A binder to this XRE family transcriptional regulator from Paenibacillaceae must cover a chemically mixed site, where leucine, valine and phenylalanine lie among charged side chains and polar amides. The nonpolar groups call for close packing, while the polar ones need hydrogen-bond partners to replace the water they lose.

Target sequence: MLGERIRETRKRNQMNQTEFSQLIGVSQGTLSELEQNKYNPSLETILAIIKVFNVNATWLLFGDVANKDGILELAEELNKVELLLVNGFRMLSIRDQREIMNIIKLKNS

Starting nanobody (VHH): QVQLVESGGGLVQPGRSLRLSCAASGYIFSSNIMAWYRQAPGKQRELVASINNNGITYYADSVKGRFTISRDNGKNTVYLQMNSLKPEDTAVYYCNVPPPRYWGQGTQVTVSS

Backbone model:
């Protein structure tokens, strides 16, 4: 549920509700209700959570939707090096993509 | 382990400025949020300002327009420029770098005639 992922975001940053609510522009009481799923946050609040805490929007809204087949969870932001790697991989031919995957498997063996 | 060293505190007259620095040792590359807190005698530690790795800032109402937080990710350093200082700004100032939440020893800021 969305409230549980908001609470998880707060806990990952080791913040109490007062600190977290200050950073996203809501009252502590509002945050407590949101974490309990009493109602949905405004779009402004969702965007604040995403921007301030660098949370993946799809994970925040929908949870883990791509956890099959060992794919990287949507909840984790890719760093710049990882983004360059993914974008470069996508530009490769199918044959070269297969070669890169074999190299990765070898290095992980 | 991250170690945090605050500096730049001191005794100043009201209306003057100070610039606090916090240098983090250890590996905190791309730490998302860096923050300054303060604790006056007999009071709870309060959040003063924060900045994330994209430059999004927060300021407590008591310091808005007077304090400016900034960071240098290349040096793992966060700064707090404190202008128009008032006696009520007197406190020990701490930097904080979650996660995990590490606290330095703090730097004393005293604003008095």

All structures and effects on binding were computed, not measured. Residues were numbered sequentially along each chain, not by an antibody scheme. Each round tested a nanobody mutation against the template, the best design up to that point.

## Round 1: P100L

P100L ranked lower than the starting design, which remained the template. The CDR3 proline had only grazed target Q14, yet the leucine variant could not be placed reliably. Proline's ring may have held the loop in shape.

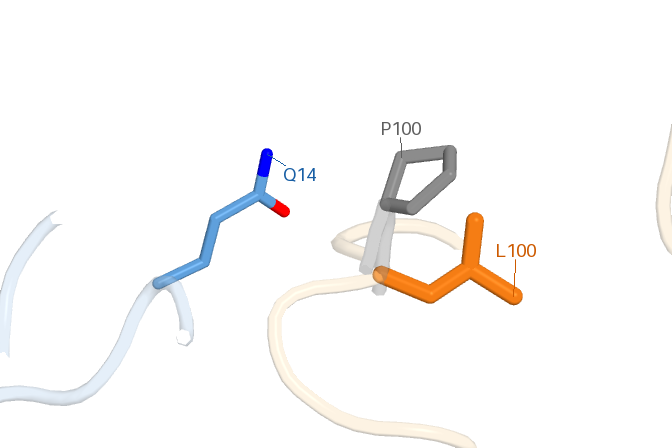
P100L laid onto the template's pose near target Q14, with the old side chain gray, the new one orange and target residues blue. These views use one predicted model apiece and draw its polar contacts as dashes; the discussion ignores those that don't recur across predictions.

## Round 2: N32H

N32H was predicted to weaken binding. In CDR1, N32 had hydrogen-bonded to target N54 and the backbone of target V52. Histidine yielded no dependable pose, perhaps because its larger ring could not reproduce the amide's geometry.

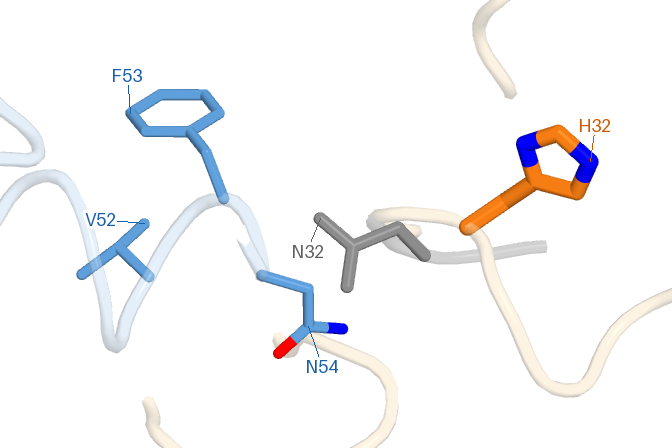
N32H laid onto the template's pose near target V52, F53 and N54.

## Round 3: R101G

The R101G variant ranked lower. This CDR3 arginine had formed a salt bridge with target E19, packed against target Q14 and hydrogen-bonded to it, partly through backbone atoms. Glycine removed the charge and the packing surface, and no credible complex emerged.

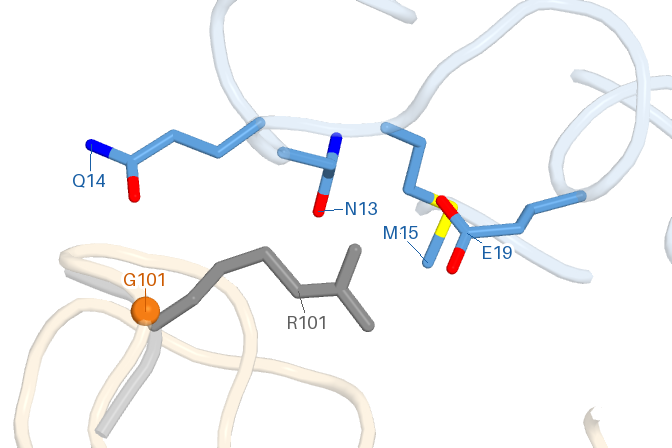
R101G laid onto the template's pose near target Q14 and E19.

## Round 4: I33S

With I33S, predicted binding weakened. The CDR1 isoleucine had rested against target F53, whereas the serine variant's placement was uncertain. A small hydroxyl side chain was probably a poor cover for the aromatic ring.

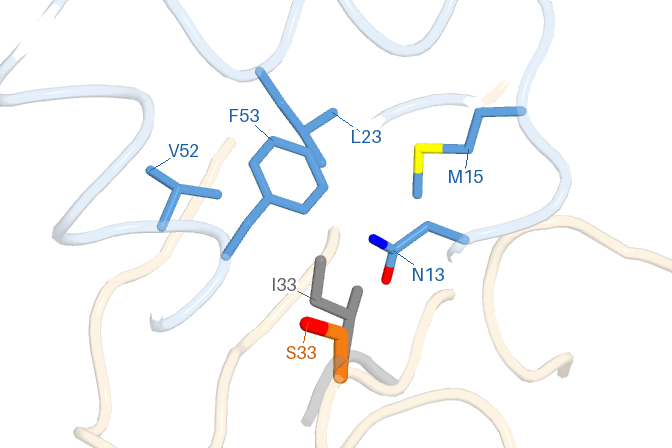
I33S laid onto the template's pose near target V52 and F53.

## Round 5: S50L

S50L ranked below the template. The CDR2 serine had lightly brushed target L23. Leucine might seem a natural partner for that residue, but it gave no reliable pose, suggesting limited room.

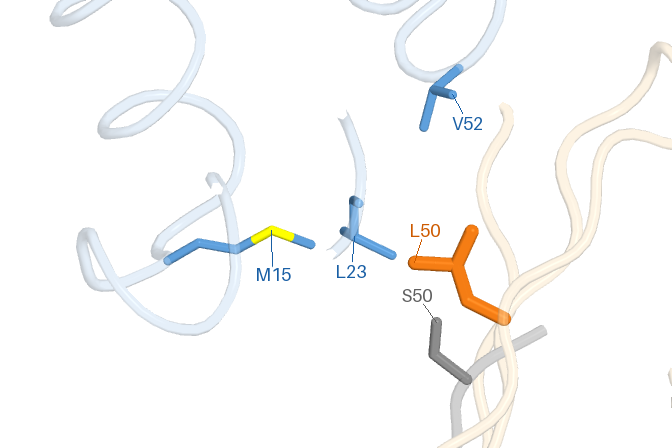
S50L near target M15, L23 and V52.

## Round 6: I56P

I56P was expected to weaken binding. In CDR2, I56 had lain against target K51, whose hydrocarbon stem offers nonpolar surface. The proline variant did not dock convincingly, possibly through lost packing or a distorted backbone.

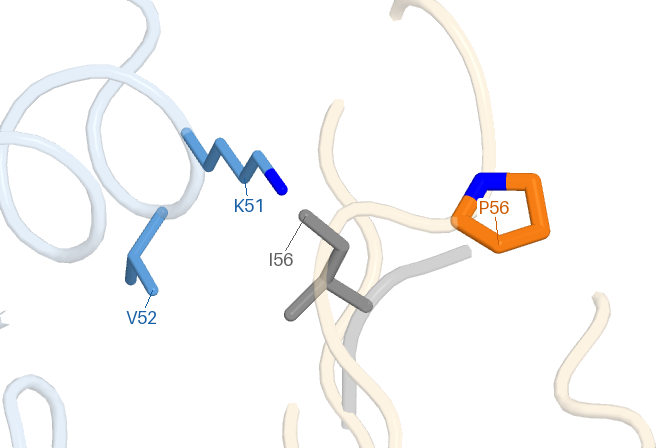
I56P near target K51 and V52.

## Round 7: N54Y

The nanobody's N54Y mutation ranked lower. Its CDR2 asparagine had hydrogen-bonded to the target's own N54. Tyrosine, whose hydroxyl sits much farther from the backbone, may have been too large for this pairing, and the pose became uncertain.

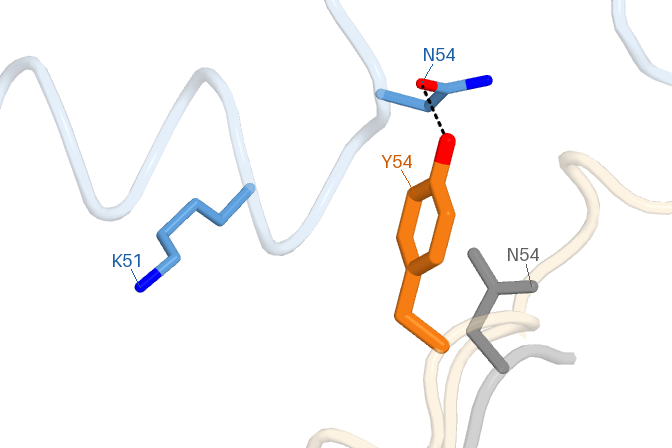
Nanobody N54Y near target K51 and N54.

## Round 8: N53V

Predicted binding fell with N53V. This CDR2 asparagine had also hydrogen-bonded to target N54, which valine's side chain cannot do. No trustworthy pose was found, consistent with a preference for polar groups here.

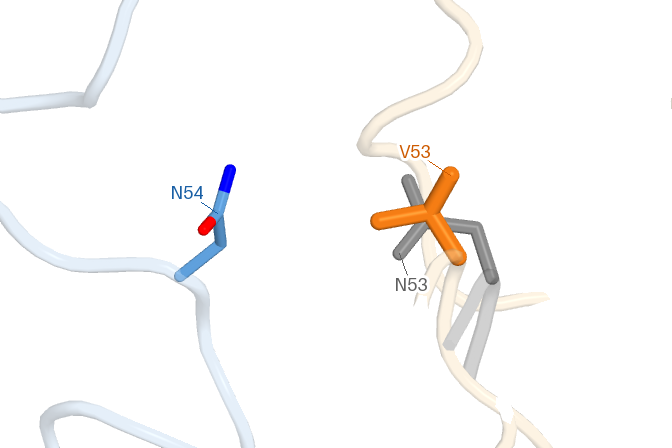
N53V near target N54.

## Round 9: P100S

P100S ranked lower. The proline's faint contact with target Q14 gave way to an ill-defined complex. Since both small, polar serine and bulky, nonpolar leucine had fared poorly, proline's backbone constraint seemed the likelier asset.

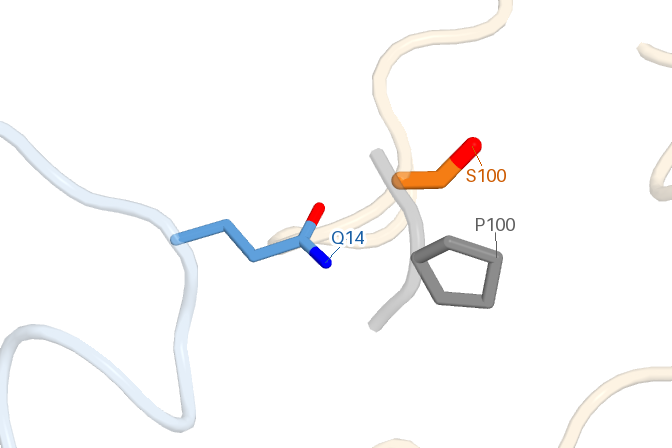
P100S laid onto the template's pose near target Q14.

## Round 10: N52I

N52I was predicted to weaken binding, leaving the starting design as the template. In CDR2, N52 had hydrogen-bonded to the backbone of target K51 and V52. Isoleucine gave no settled pose, plausibly because it left those backbone groups without a partner.

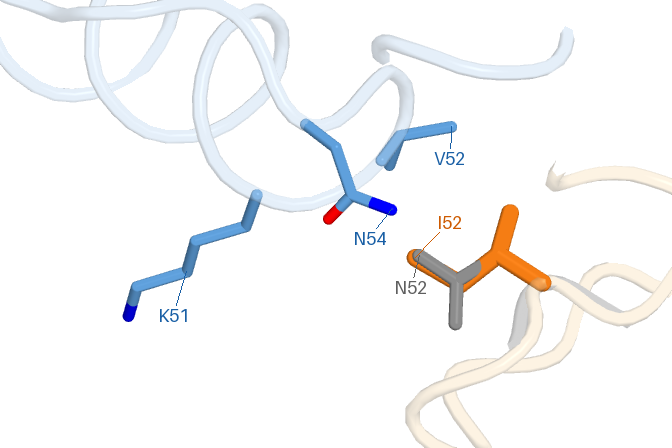
N52I laid onto the template's pose near target K51, V52 and N54.

## Round 11: P98A

P98A ranked far higher and became the template. The CDR3 proline had only skimmed target N13, whereas alanine packed against it. Elsewhere, nanobody S31 gained packing with target N54 and nanobody I33 with target V52, while nanobody N32 lost its hydrogen bonds to those target residues. These distant changes suggested that removing the ring let the whole interface reseat.

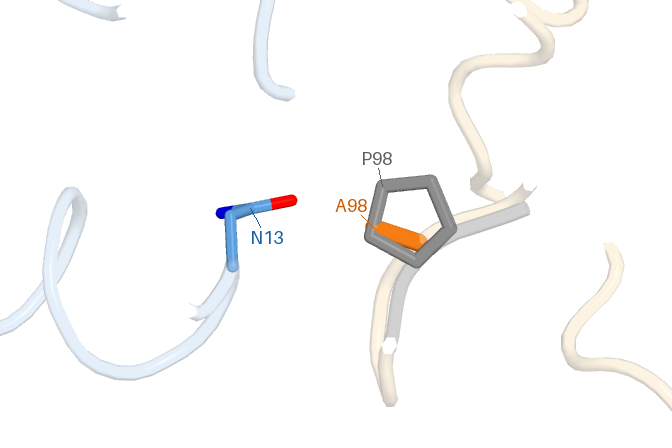
P98A near target N13, with the earlier binder laid onto the new pose.

## Round 12: Y27S

Y27S was predicted to strengthen binding and joined P98A in the template. Neither tyrosine nor serine at this CDR1 position made lasting contact with the target. Nanobody N32 regained its hydrogen bond to the backbone of target V52, while nanobody S31 lost its packing and N53 its hydrogen bond with target N54. The benefit was probably indirect, and the contacts did not clearly explain it.

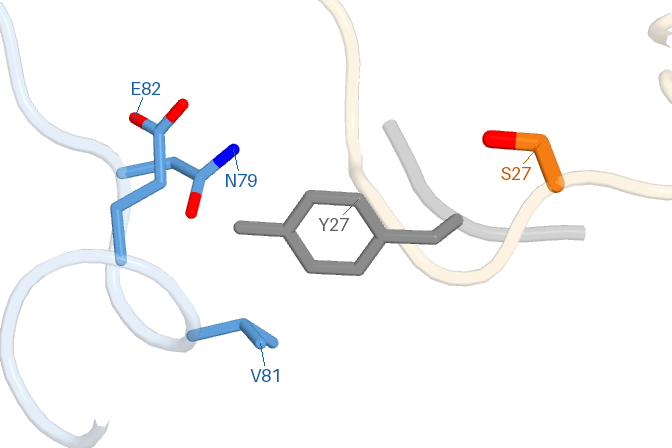
Y27S near target N79, V81 and E82.

## Round 13: A98L

A98L ranked lower and was not kept. Alanine touched target N13 only lightly in this template, while leucine packed against both N13 and M15. Nanobody N53 recovered its hydrogen bond to target N54, but framework L47 lost its packing with target L23. The extra bulk may have shifted the binder away from that nonpolar contact.

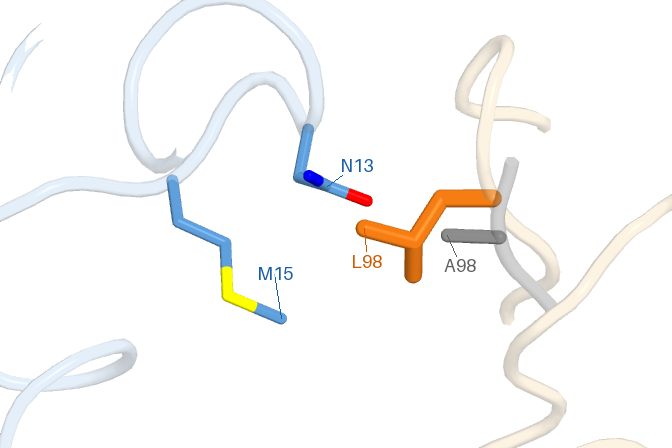
A98L near target N13 and M15.

## Round 14: S50V

S50V was predicted to weaken binding sharply. Serine's marginal contact with target L23 was replaced by an unreliable pose, as with leucine earlier. The position apparently needed a small or polar side chain, although these variants could not separate the two explanations.

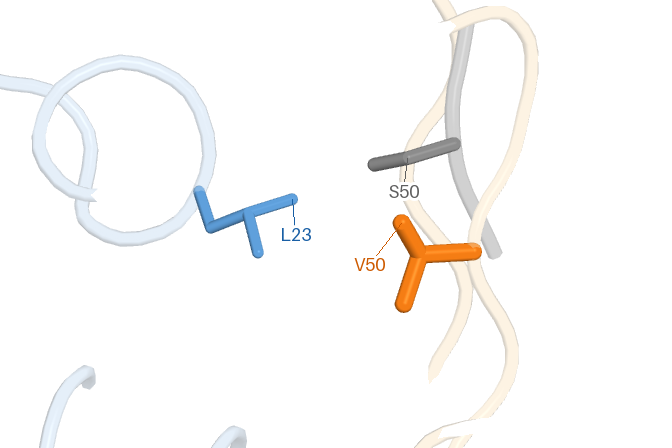
S50V near target L23.

## Round 15: F29L

The F29L variant ranked lower. In the template, this CDR1 phenylalanine packed against target V81 and E82, but leucine reached only V81. The broader aromatic ring appeared better suited to spanning this stretch of helix.

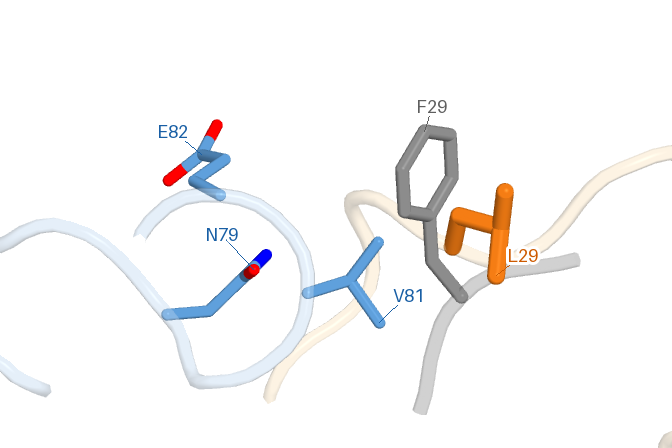
F29L near target N79, V81 and E82.

## Round 16: A98G

A98G weakened predicted binding. Alanine's light contact with target N13 disappeared with glycine, which may also have loosened CDR3. Among the residues tried here, alanine seemed to balance fit and flexibility best.

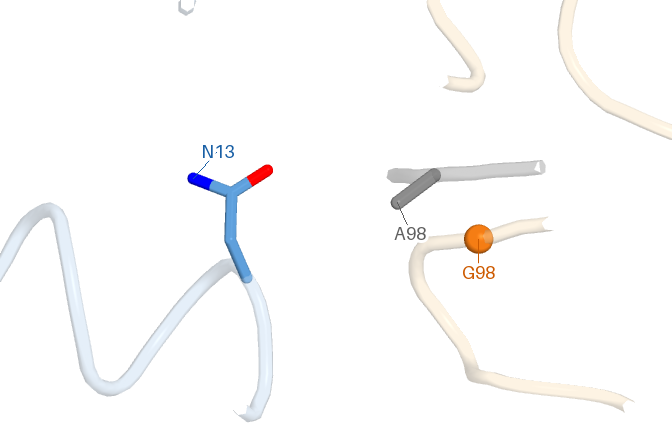
A98G near target N13.

## Round 17: Y58R

Y58R ranked far lower. The CDR2 tyrosine had packed against target Q22 and L23. Arginine still packed against L23 and added a hydrogen bond to its backbone, but lost Q22. The new bond apparently did not repay the loss of a flat, rigid ring.

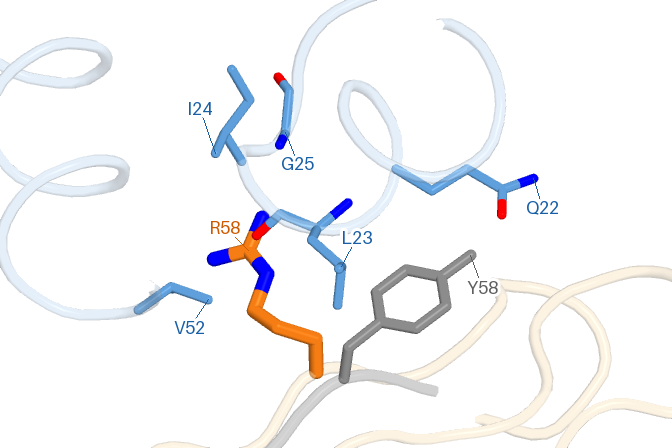
Y58R near target Q22 and L23.

## Round 18: R101L

R101L caused a large drop in predicted binding, and the template was retained. Arginine had engaged target Q14 and E19 as before, while leucine produced no credible pose. Together with the glycine result, this suggested that nonpolar bulk could not replace arginine's charge and hydrogen bonding.

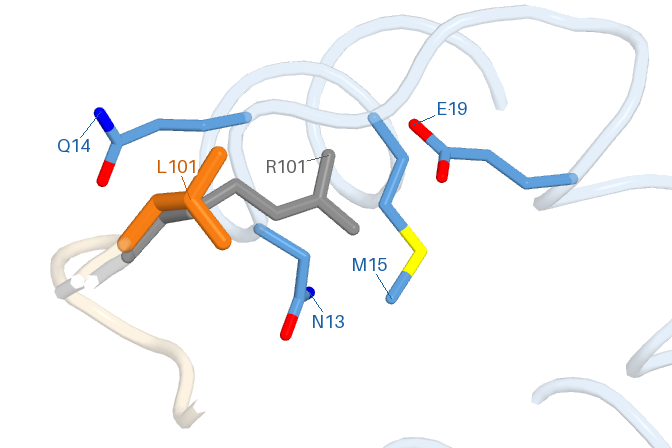
R101L laid onto the template's pose near target Q14 and E19.

## Final design and site preferences

The best design carried Y27S/P98A and ranked far higher than the start, with moderate confidence in its predicted interface.

Final sequence: QVQLVESGGGLVQPGRSLRLSCAASGSIFSSNIMAWYRQAPGKQRELVASINNNGITYYADSVKGRFTISRDNGKNTVYLQMNSLKPEDTAVYYCNVAPPRYWGQGTQVTVSS

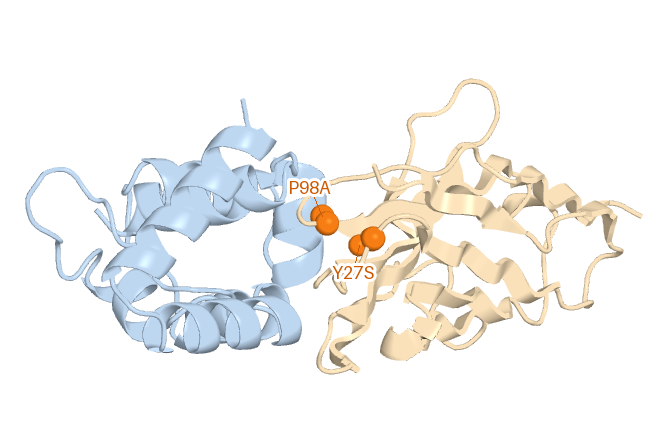
The final complex, with the target pale blue, the nanobody pale orange and the Y27S/P98A side chains as orange spheres.

The predictions favored arginine at nanobody position 101, facing target Q14 and E19, and asparagines at 32 and 52, bonding to the target backbone around K51 and V52. Asparagine was also preferred at nanobody 53 and 54, although neither held a steady contact in the final model. For packing, they favored nanobody F29 on target V81 and E82, I33 on target F53, I56 on target K51, and Y58 on target Q22 and L23. Nanobody Y37, L47 and P99 contacted target E19, L23 and N13, respectively, but were never varied.

At nanobody positions with little direct contact, the models favored serine at 27 and 50, alanine at 98 and proline at 100. They argued against larger nonpolar residues at 50, either leucine or glycine at 98, removing the charge at 101, and trading the rings at 29 and 58 for flexible chains, even where a replacement made a new contact.